# A minibinder against L-fucose mutarotase, mutation by mutation

The target is L-fucose mutarotase from Actinomycetes, possibly one domain of it: MLLHTLLHPPLLAALAASGHGGQLLLADGNYPATTIRPPHAEVIHLNLSPGVVDIDTVLRGVLDTVPLESAVLMRSPDGAAVPAHDSYRALLGPGVEVTEAERFDFYDLVRSPSVATVVATADTRICANLLITIGVRTPST

The starting design is a 66-residue minibinder: SPEEELRKPLRIFAKEYKGWAERRGKSPEDPEAFQEIVQMAADDGSLSRETLNANRDFILEVIAAS

Co-folded model of the target and the binder:
Amino acid sequence: MLLHTLLHPPLLAALAASGHGGQLLLADGNYPATTIRPPHAEVIHLNLSPGVVDIDTVLRGVLDTVPLESAVLMRSPDGAAVPAHDSYRALLGPGVEVTEAERFDFYDLVRSPSVATVVATADTRICANLLITIGVRTPST
Amino acid sequence: SPEEELRKPLRIFAKEYKGWAERRGKSPEDPEAFQEIVQMAADDGSLSRETLNANRDFILEVIAAS
Repeated sequence: MLLHTLLHPPLLAALAASGHGGQLLLADGNYPATTIRPPHAEVIHLNLSPGVVDIDTVLRGVLDTVPLESAVLMRSPDGAAVPAHDSYRALLGPGVEVTEAERFDFYDLVRSPSVATVVATADTRICANLLITIGVRTPST
Repeated sequence: SPEEELRKPLRIFAKEYKGWAERRGKSPEDPEAFQEIVQMAADDGSLSRETLNANRDFILEVIAAS
């Protein structure tokens, strides 16, 4: 077993192959992952049963593996608050630029050629979709 | 009522479509723009193509009133 938070071999390979500006969709359980994505994007299934796994769990593993520069949150169609977004803002911290997109604009963003990977989760929360962009690994001091 | 239950999601769709079309510099009346958004709504299973196409005039009325 790896001495790392993220163990999933396909997801580790996708992150290792991604570069600066490469994007991943962390899709909730209701997201149409087989249709609303670029044709070249790999779909990685992490949906065993409801809530196993959720997007927070995947995001924590990603944050331990690659730097992020930005994230896009999906607004609910009716404008209701999305509880998952508070959790994401806390996990991402102030160094990651976070923006919101309306549902159909979010779908347009996911169809970008920059989206190389869709992680299909079992997250049961509505509008919990999270589009993340890999940043630059800076030399540490 | 069945009409009222259908109209609520169509009003939400109409507001989303208006904003999406404007941000792309498209008229909501553009038939190509309408079919593109219809495809995305059908893909996520929120409303069917048949329902959206049958209610296009109502959707445009909601947009014009907003």

The site centers on a helical stretch of the target, where aromatic Phe104 and Tyr107 lie among charged Arg103, Asp105, Asp108 and Arg111. Target loops add Pro32, Thr35, Ile36, Pro77, Asp78 and Glu102. The binder approaches mainly with its first and second helices.

A script chooses the mutations, and each candidate is built on and compared with the incumbent, the best design so far. However plausible they look, all structures and binding effects here are computed, not measured.

## R24K/A41Q

With R24K/A41Q, predicted affinity falls sharply, and the model cannot place the binder reliably. In the starting design, Arg24 of helix 1 only grazes target Asp108, while Ala41 of helix 2 rests against target Phe104. Lysine preserves the charge, whereas glutamine puts a long polar group where a methyl met the ring. Crowding is a plausible cause, though the two mutations are not separated.

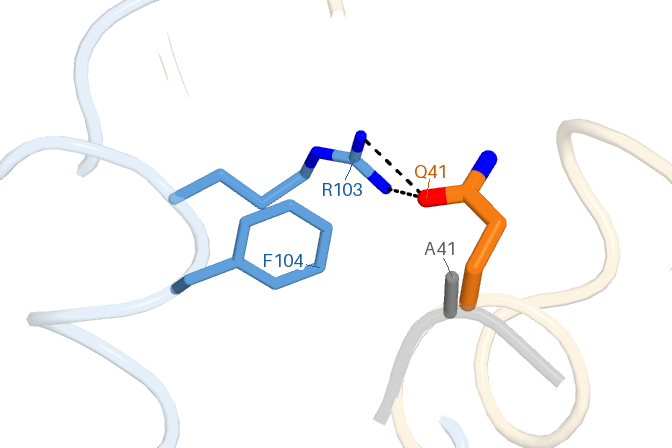
A41Q beside target Arg103 and Phe104, with the old side chain gray, the new one orange and target residues blue. Dashes in these pictures mark polar contacts in a single prediction; the text follows the consensus of the predictions, so the two can differ.

## D30N/S46Y/A54E

This candidate scores far below the incumbent in the prediction. In the loop after helix 2, Ser46 hydrogen-bonds to target Arg103, and tyrosine replaces that bond with packing. Binder Asp44 also loses touch with target Pro32. Positions 30 and 54 stay clear of the target, so the contacts do not reveal which mutation is costly.

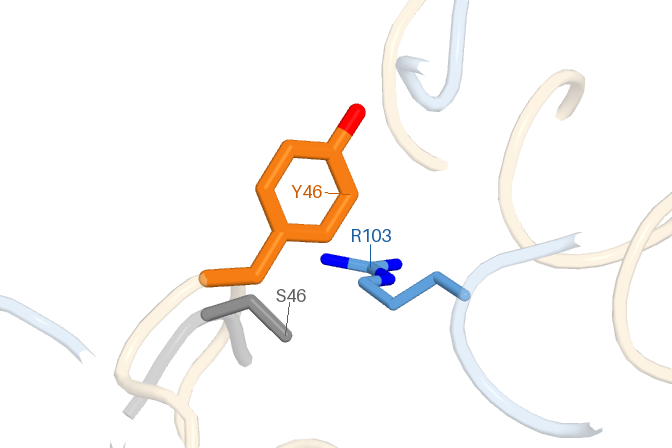
S46Y next to target Arg103.

## G19N/I37V/S46Y

G19N/I37V/S46Y comes out ahead in the prediction and becomes the incumbent. Where Gly19 offered no contact, asparagine reaches from helix 1 to touch and hydrogen-bond with target Glu102. Val37 keeps the contact isoleucine made with target Phe104, and Tyr46 again lies against target Arg103. Binder Arg23 gives up some packing on target Asp105 but keeps its salt bridge.

The new hydrogen bond may help, although the gain belongs to the set. Tyr46 evidently does not condemn a design on its own.

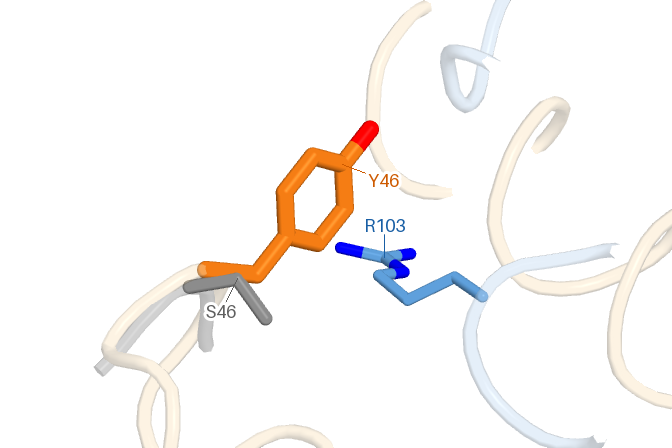
S46Y and the neighboring target Arg103.

## R23I/R24H

The double mutant underperforms badly in silico, with no dependable docking. In the incumbent, Arg23 forms salt bridges with target Glu102 and Asp105, despite the like charge of target Arg75 nearby, and Arg24 now pairs with target Asp105 and Asp108. Isoleucine is uncharged and histidine is short and mostly neutral, so this acidic patch probably loses its partners.

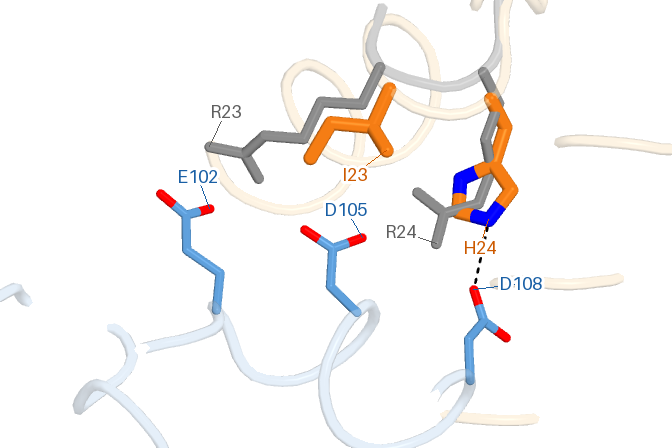
R23I and R24H opposite target Glu102, Asp105 and Asp108.

## E16D/R24Q/D44W

By the model, this candidate is much less likely to bind, and its placement is uncertain. Glu16 in helix 1 and Asp44 in helix 2 both form salt bridges with target Arg103. Glu16 also touches target Pro77 and Phe104, while Asp44 meets target Pro32 and hydrogen-bonds to target Tyr107. The mutations shorten one acid, replace the other with a bulky ring and neutralize Arg24. Any of these could be enough.

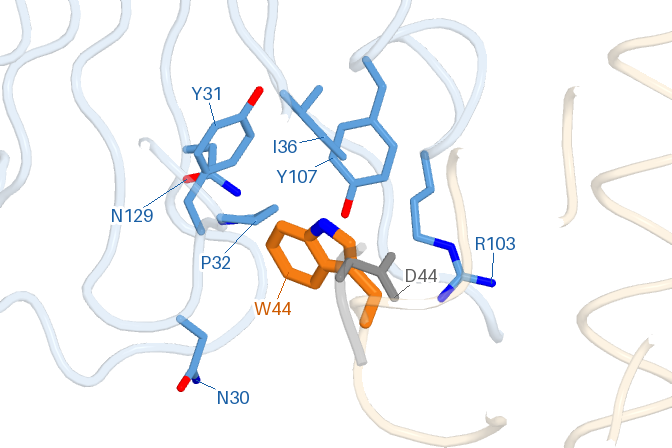
D44W, overlaid on the earlier design's pose, among target Pro32, Ile36, Arg103 and Tyr107.

## R24P/A41L

Predicted affinity drops steeply for R24P/A41L, and no trustworthy complex emerges. Proline removes the salt bridges from Arg24 to target Asp105 and Asp108 and may distort helix 1. Leucine suits target Phe104 chemically, but may not fit the space Ala41 occupies.

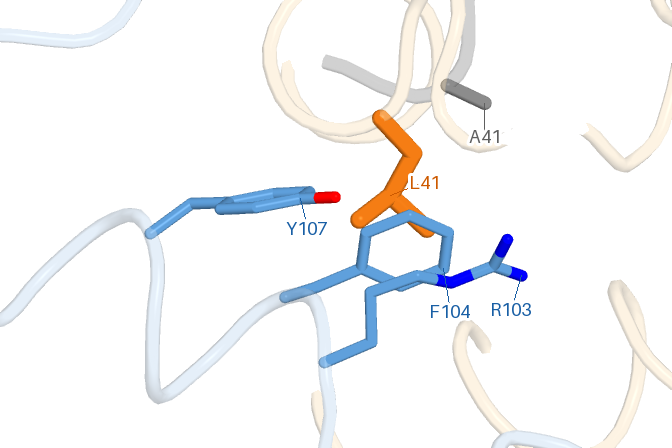
A41L, superposed on the earlier design's pose, with target Arg103, Phe104 and Tyr107.

## F13E/V37A

This pair finishes far behind in the prediction, without a settled binding mode. Phe13 and Val37 meet target Phe104 from helices 1 and 2, respectively. Glutamate brings a charge to that nonpolar contact and alanine shrinks it, so together they likely leave the ring poorly covered.

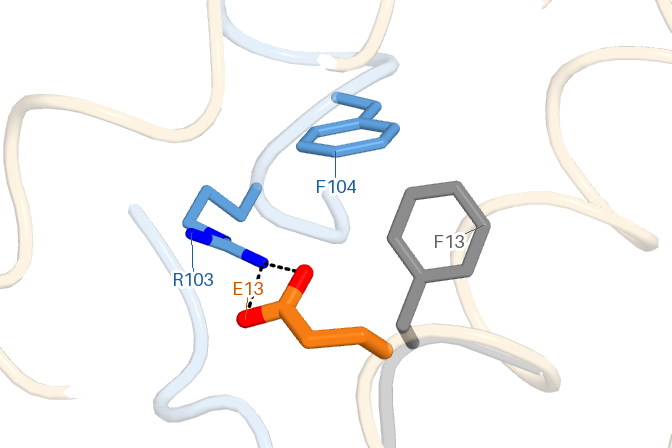
F13E near target Arg103 and Phe104.

## Y17T/R23Y/D44I

The candidate scores well below the incumbent in silico, and the model finds no convincing fit. Tyr17 in helix 1 only brushes target Phe104, but the other mutations remove substantial polar contacts. Tyrosine cannot replace the salt bridges of Arg23 to target Glu102 and Asp105. Isoleucine can neither pair with target Arg103 nor hydrogen-bond to target Tyr107 as Asp44 does.

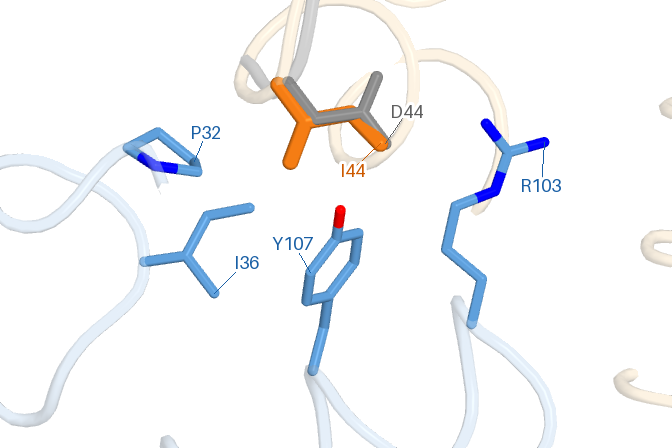
D44I, placed on the earlier design's pose, amid target Pro32, Ile36, Arg103 and Tyr107.

## D43E/D44E

Lengthening both helix 2 acids makes predicted affinity fall a long way. Asp43 touches target Ile36, and Glu43 adds contact with target Thr35 and a salt bridge to target Arg111. Glu44 keeps the bonds to target Arg103 and Tyr107 and leans on that arginine, but leaves target Pro32. Binder Tyr46 also loses its contact with the arginine. Fit here appears to depend on reach as well as charge, and an extra salt bridge does not guarantee a gain.

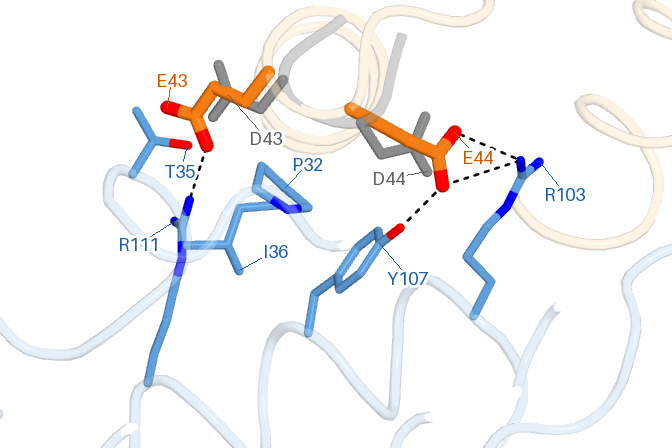
D43E and D44E with target Pro32, Thr35, Ile36, Arg103, Tyr107 and Arg111.

## F13W/M40E

F13W/M40E is far less likely to bind, by the model, which cannot settle on an orientation. Met40 in helix 2 lies across target Phe104 and Tyr107, a nonpolar surface ill suited to a carboxylate, with target Asp108 nearby. Tryptophan keeps position 13 aromatic but may be too large beside target Phe104.

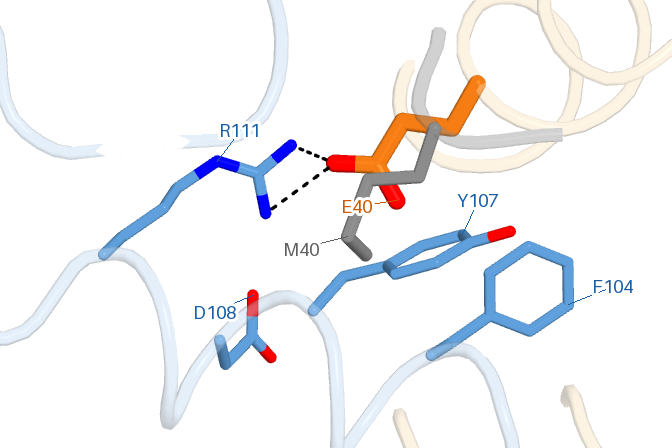
M40E facing target Phe104, Tyr107, Asp108 and Arg111.

## E16I/N19K

A large loss in predicted affinity follows, and the docking becomes unreliable. Isoleucine cannot make the salt bridge from Glu16 to target Arg103. Lysine might in principle pair with target Glu102, as a replacement for the hydrogen bond from Asn19, but any such benefit fails to rescue the candidate.

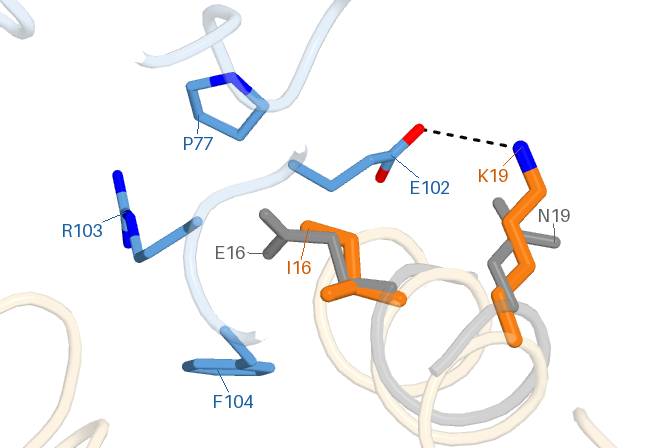
E16I and N19K beside target Pro77, Glu102, Arg103 and Phe104.

## S27E/P31E

S27E/P31E outperforms the incumbent in silico and takes its place. Position 27 lies in the loop before helix 2 and position 31 at the start of that helix. Neither engages the target before or after mutation, so contacts do not explain the gain. Acidic side chains often stabilize the amino end of a helix, which is one possible reason.

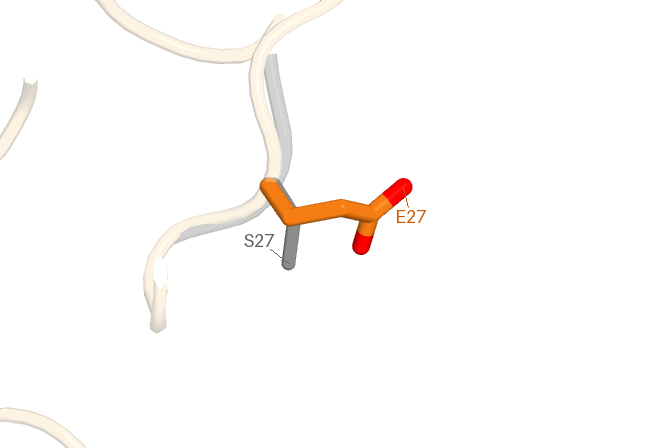
S27E, with no target residue close enough to draw.

## F13W/R24T/A41K

This combination lands far behind in the prediction and yields no credible arrangement of the chains. It enlarges both Phe13 and Ala41 against target Phe104, adding a charge at position 41, while threonine forfeits the salt bridges from Arg24 to target Asp105 and Asp108. Each position has featured in earlier losses, but never alone.

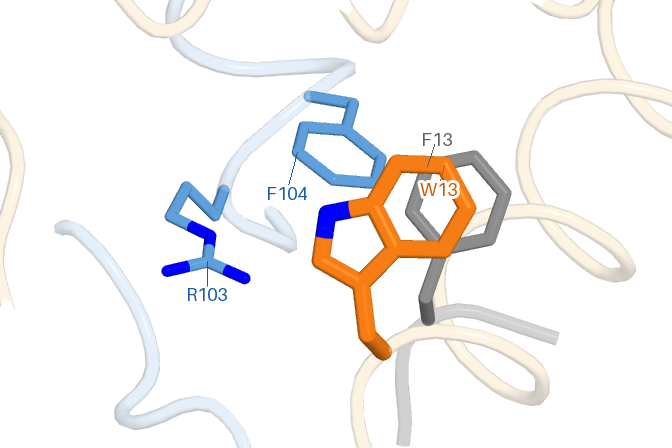
F13W alongside target Arg103 and Phe104.

## E16Y/D44W

The two aromatic replacements underperform heavily in silico, leaving the binder's position in doubt. Both Glu16 and Asp44 lose the charge that pairs them with target Arg103. Rings can stack on arginine, but here they seem a poor substitute for the acids.

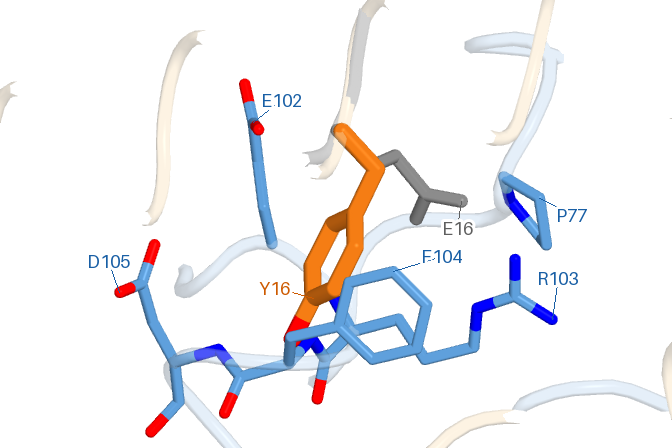
E16Y, overlaid on the earlier design's pose, near target Pro77, Glu102, Arg103, Phe104 and Asp105.

## N19S/M40L

Mild as these mutations look, predicted affinity plunges and the model loses a clear binding mode. Serine may be too short to reach target Glu102 as Asn19 does. Branched leucine may not follow target Phe104 and Tyr107 as flexible Met40 can. The starting design docks with only glycine at position 19, which casts more suspicion on leucine without proving the case.

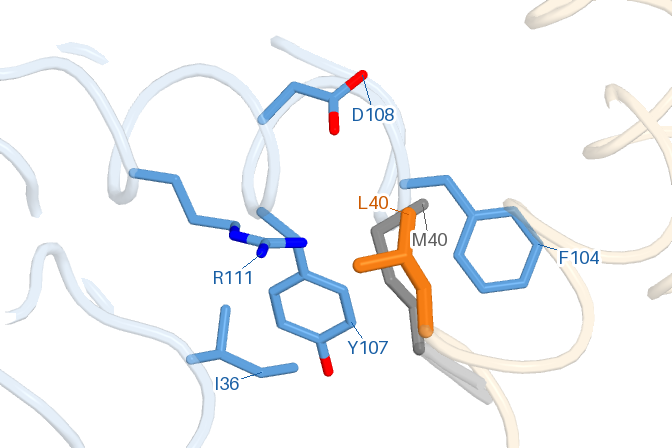
M40L among target Ile36, Phe104, Tyr107, Asp108 and Arg111.

## K26L/D44S/Y46M

The prediction puts this candidate far below the incumbent. Ser44 still touches target Tyr107 but lacks the aspartate's hydrogen bond to it, the salt bridge to target Arg103 and the contact with target Pro32. Met46 keeps the tyrosine's contact with target Arg103 and adds target Phe104, while loop position 26 remains off the interface. Losing Asp44 is the likeliest cause.

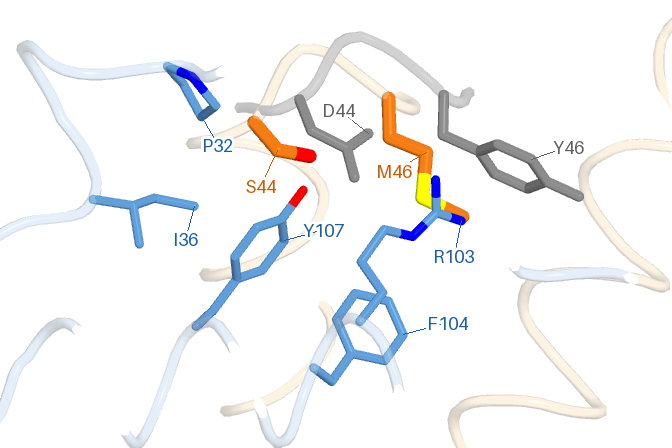
D44S and Y46M with target Pro32, Ile36, Arg103, Phe104 and Tyr107.

## S1G/E5A/D30N

Predicted affinity is essentially unchanged, and the incumbent stays. None of these positions, at the amino terminus, in helix 1 and in the following loop, holds a contact with the target in either form. The result suggests that D30N alone did not cause the earlier loss with D30N/S46Y/A54E.

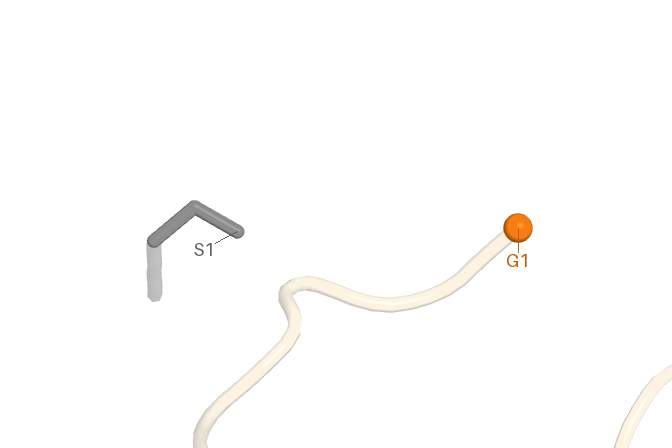
S1G, with the old binder laid onto the new pose and no target residue near enough to show.

## P9K/A21V

With P9K/A21V, predicted affinity rises, and the candidate becomes the incumbent. Both positions lie in helix 1 and make no lasting target contact before or after. Removing a proline may make the helix more regular, and valine may fill space within the binder, but the interface offers no direct explanation.

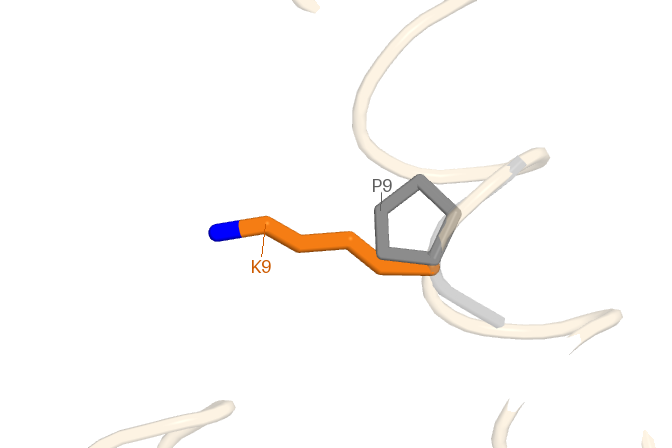
P9K, with no target residue within drawing range.

## N19D/R23Q/A41V

N19D/R23Q/A41V trails by a wide margin in the prediction, with no reliable placement. Aspartate sets a negative charge where Asn19 bonds to target Glu102, and glutamine removes the salt bridges from Arg23 to target Glu102 and Asp105. Valine also adds bulk where Ala41 meets target Phe104. Repulsion and crowding could both contribute.

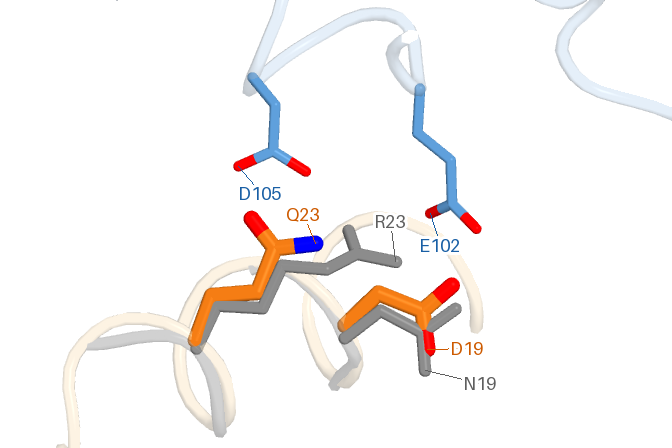
N19D and R23Q, superposed on the earlier design's pose, opposite target Glu102 and Asp105.

## The final design and what the target asks for

The best design carries P9K/G19N/A21V/S27E/P31E/I37V/S46Y. It scores far above the starting design in silico, and its interface is modelled with confidence.

Its sequence is: SPEEELRKKLRIFAKEYKNWVERRGKEPEDEEAFQEVVQMAADDGYLSRETLNANRDFILEVIAAS

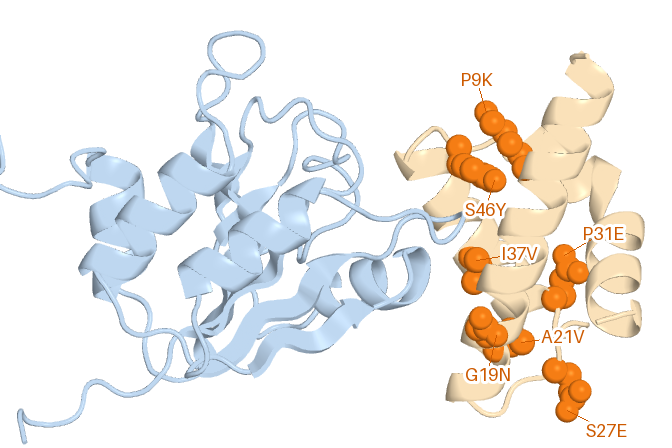
The final complex, with the target pale blue, the binder pale orange and side chains that differ from the start as orange spheres.

The predictions favor a closely fitted nonpolar surround for target Phe104, built from binder Phe13, Trp20, Val37, Met40 and Ala41. Flexible methionine at 40 also covers target Tyr107, and position 41 appears to need a small side chain. At the edges, binder Ile12 meets target Pro77 and Asp78, and binder Asp43 meets target Thr35 and Ile36.

Around this center, they favor complementary charges of the right length. Binder Glu16 and Asp44 pair with target Arg103, with Tyr46 alongside, and Asp44 also engages target Tyr107 and Pro32. Binder Arg23 and Arg24 answer target Glu102, Asp105 and Asp108, supported by hydrogen bonds from neutral Asn19 and Trp20.

The changes to avoid are removing or resizing those charged partners, enlarging positions 13 or 41, and putting charge against target Phe104. Because every candidate combines mutations, these preferences are inferred from patterns. The predictions also reward some changes away from the interface, so the rest of the binder is worth exploring while these contacts are preserved.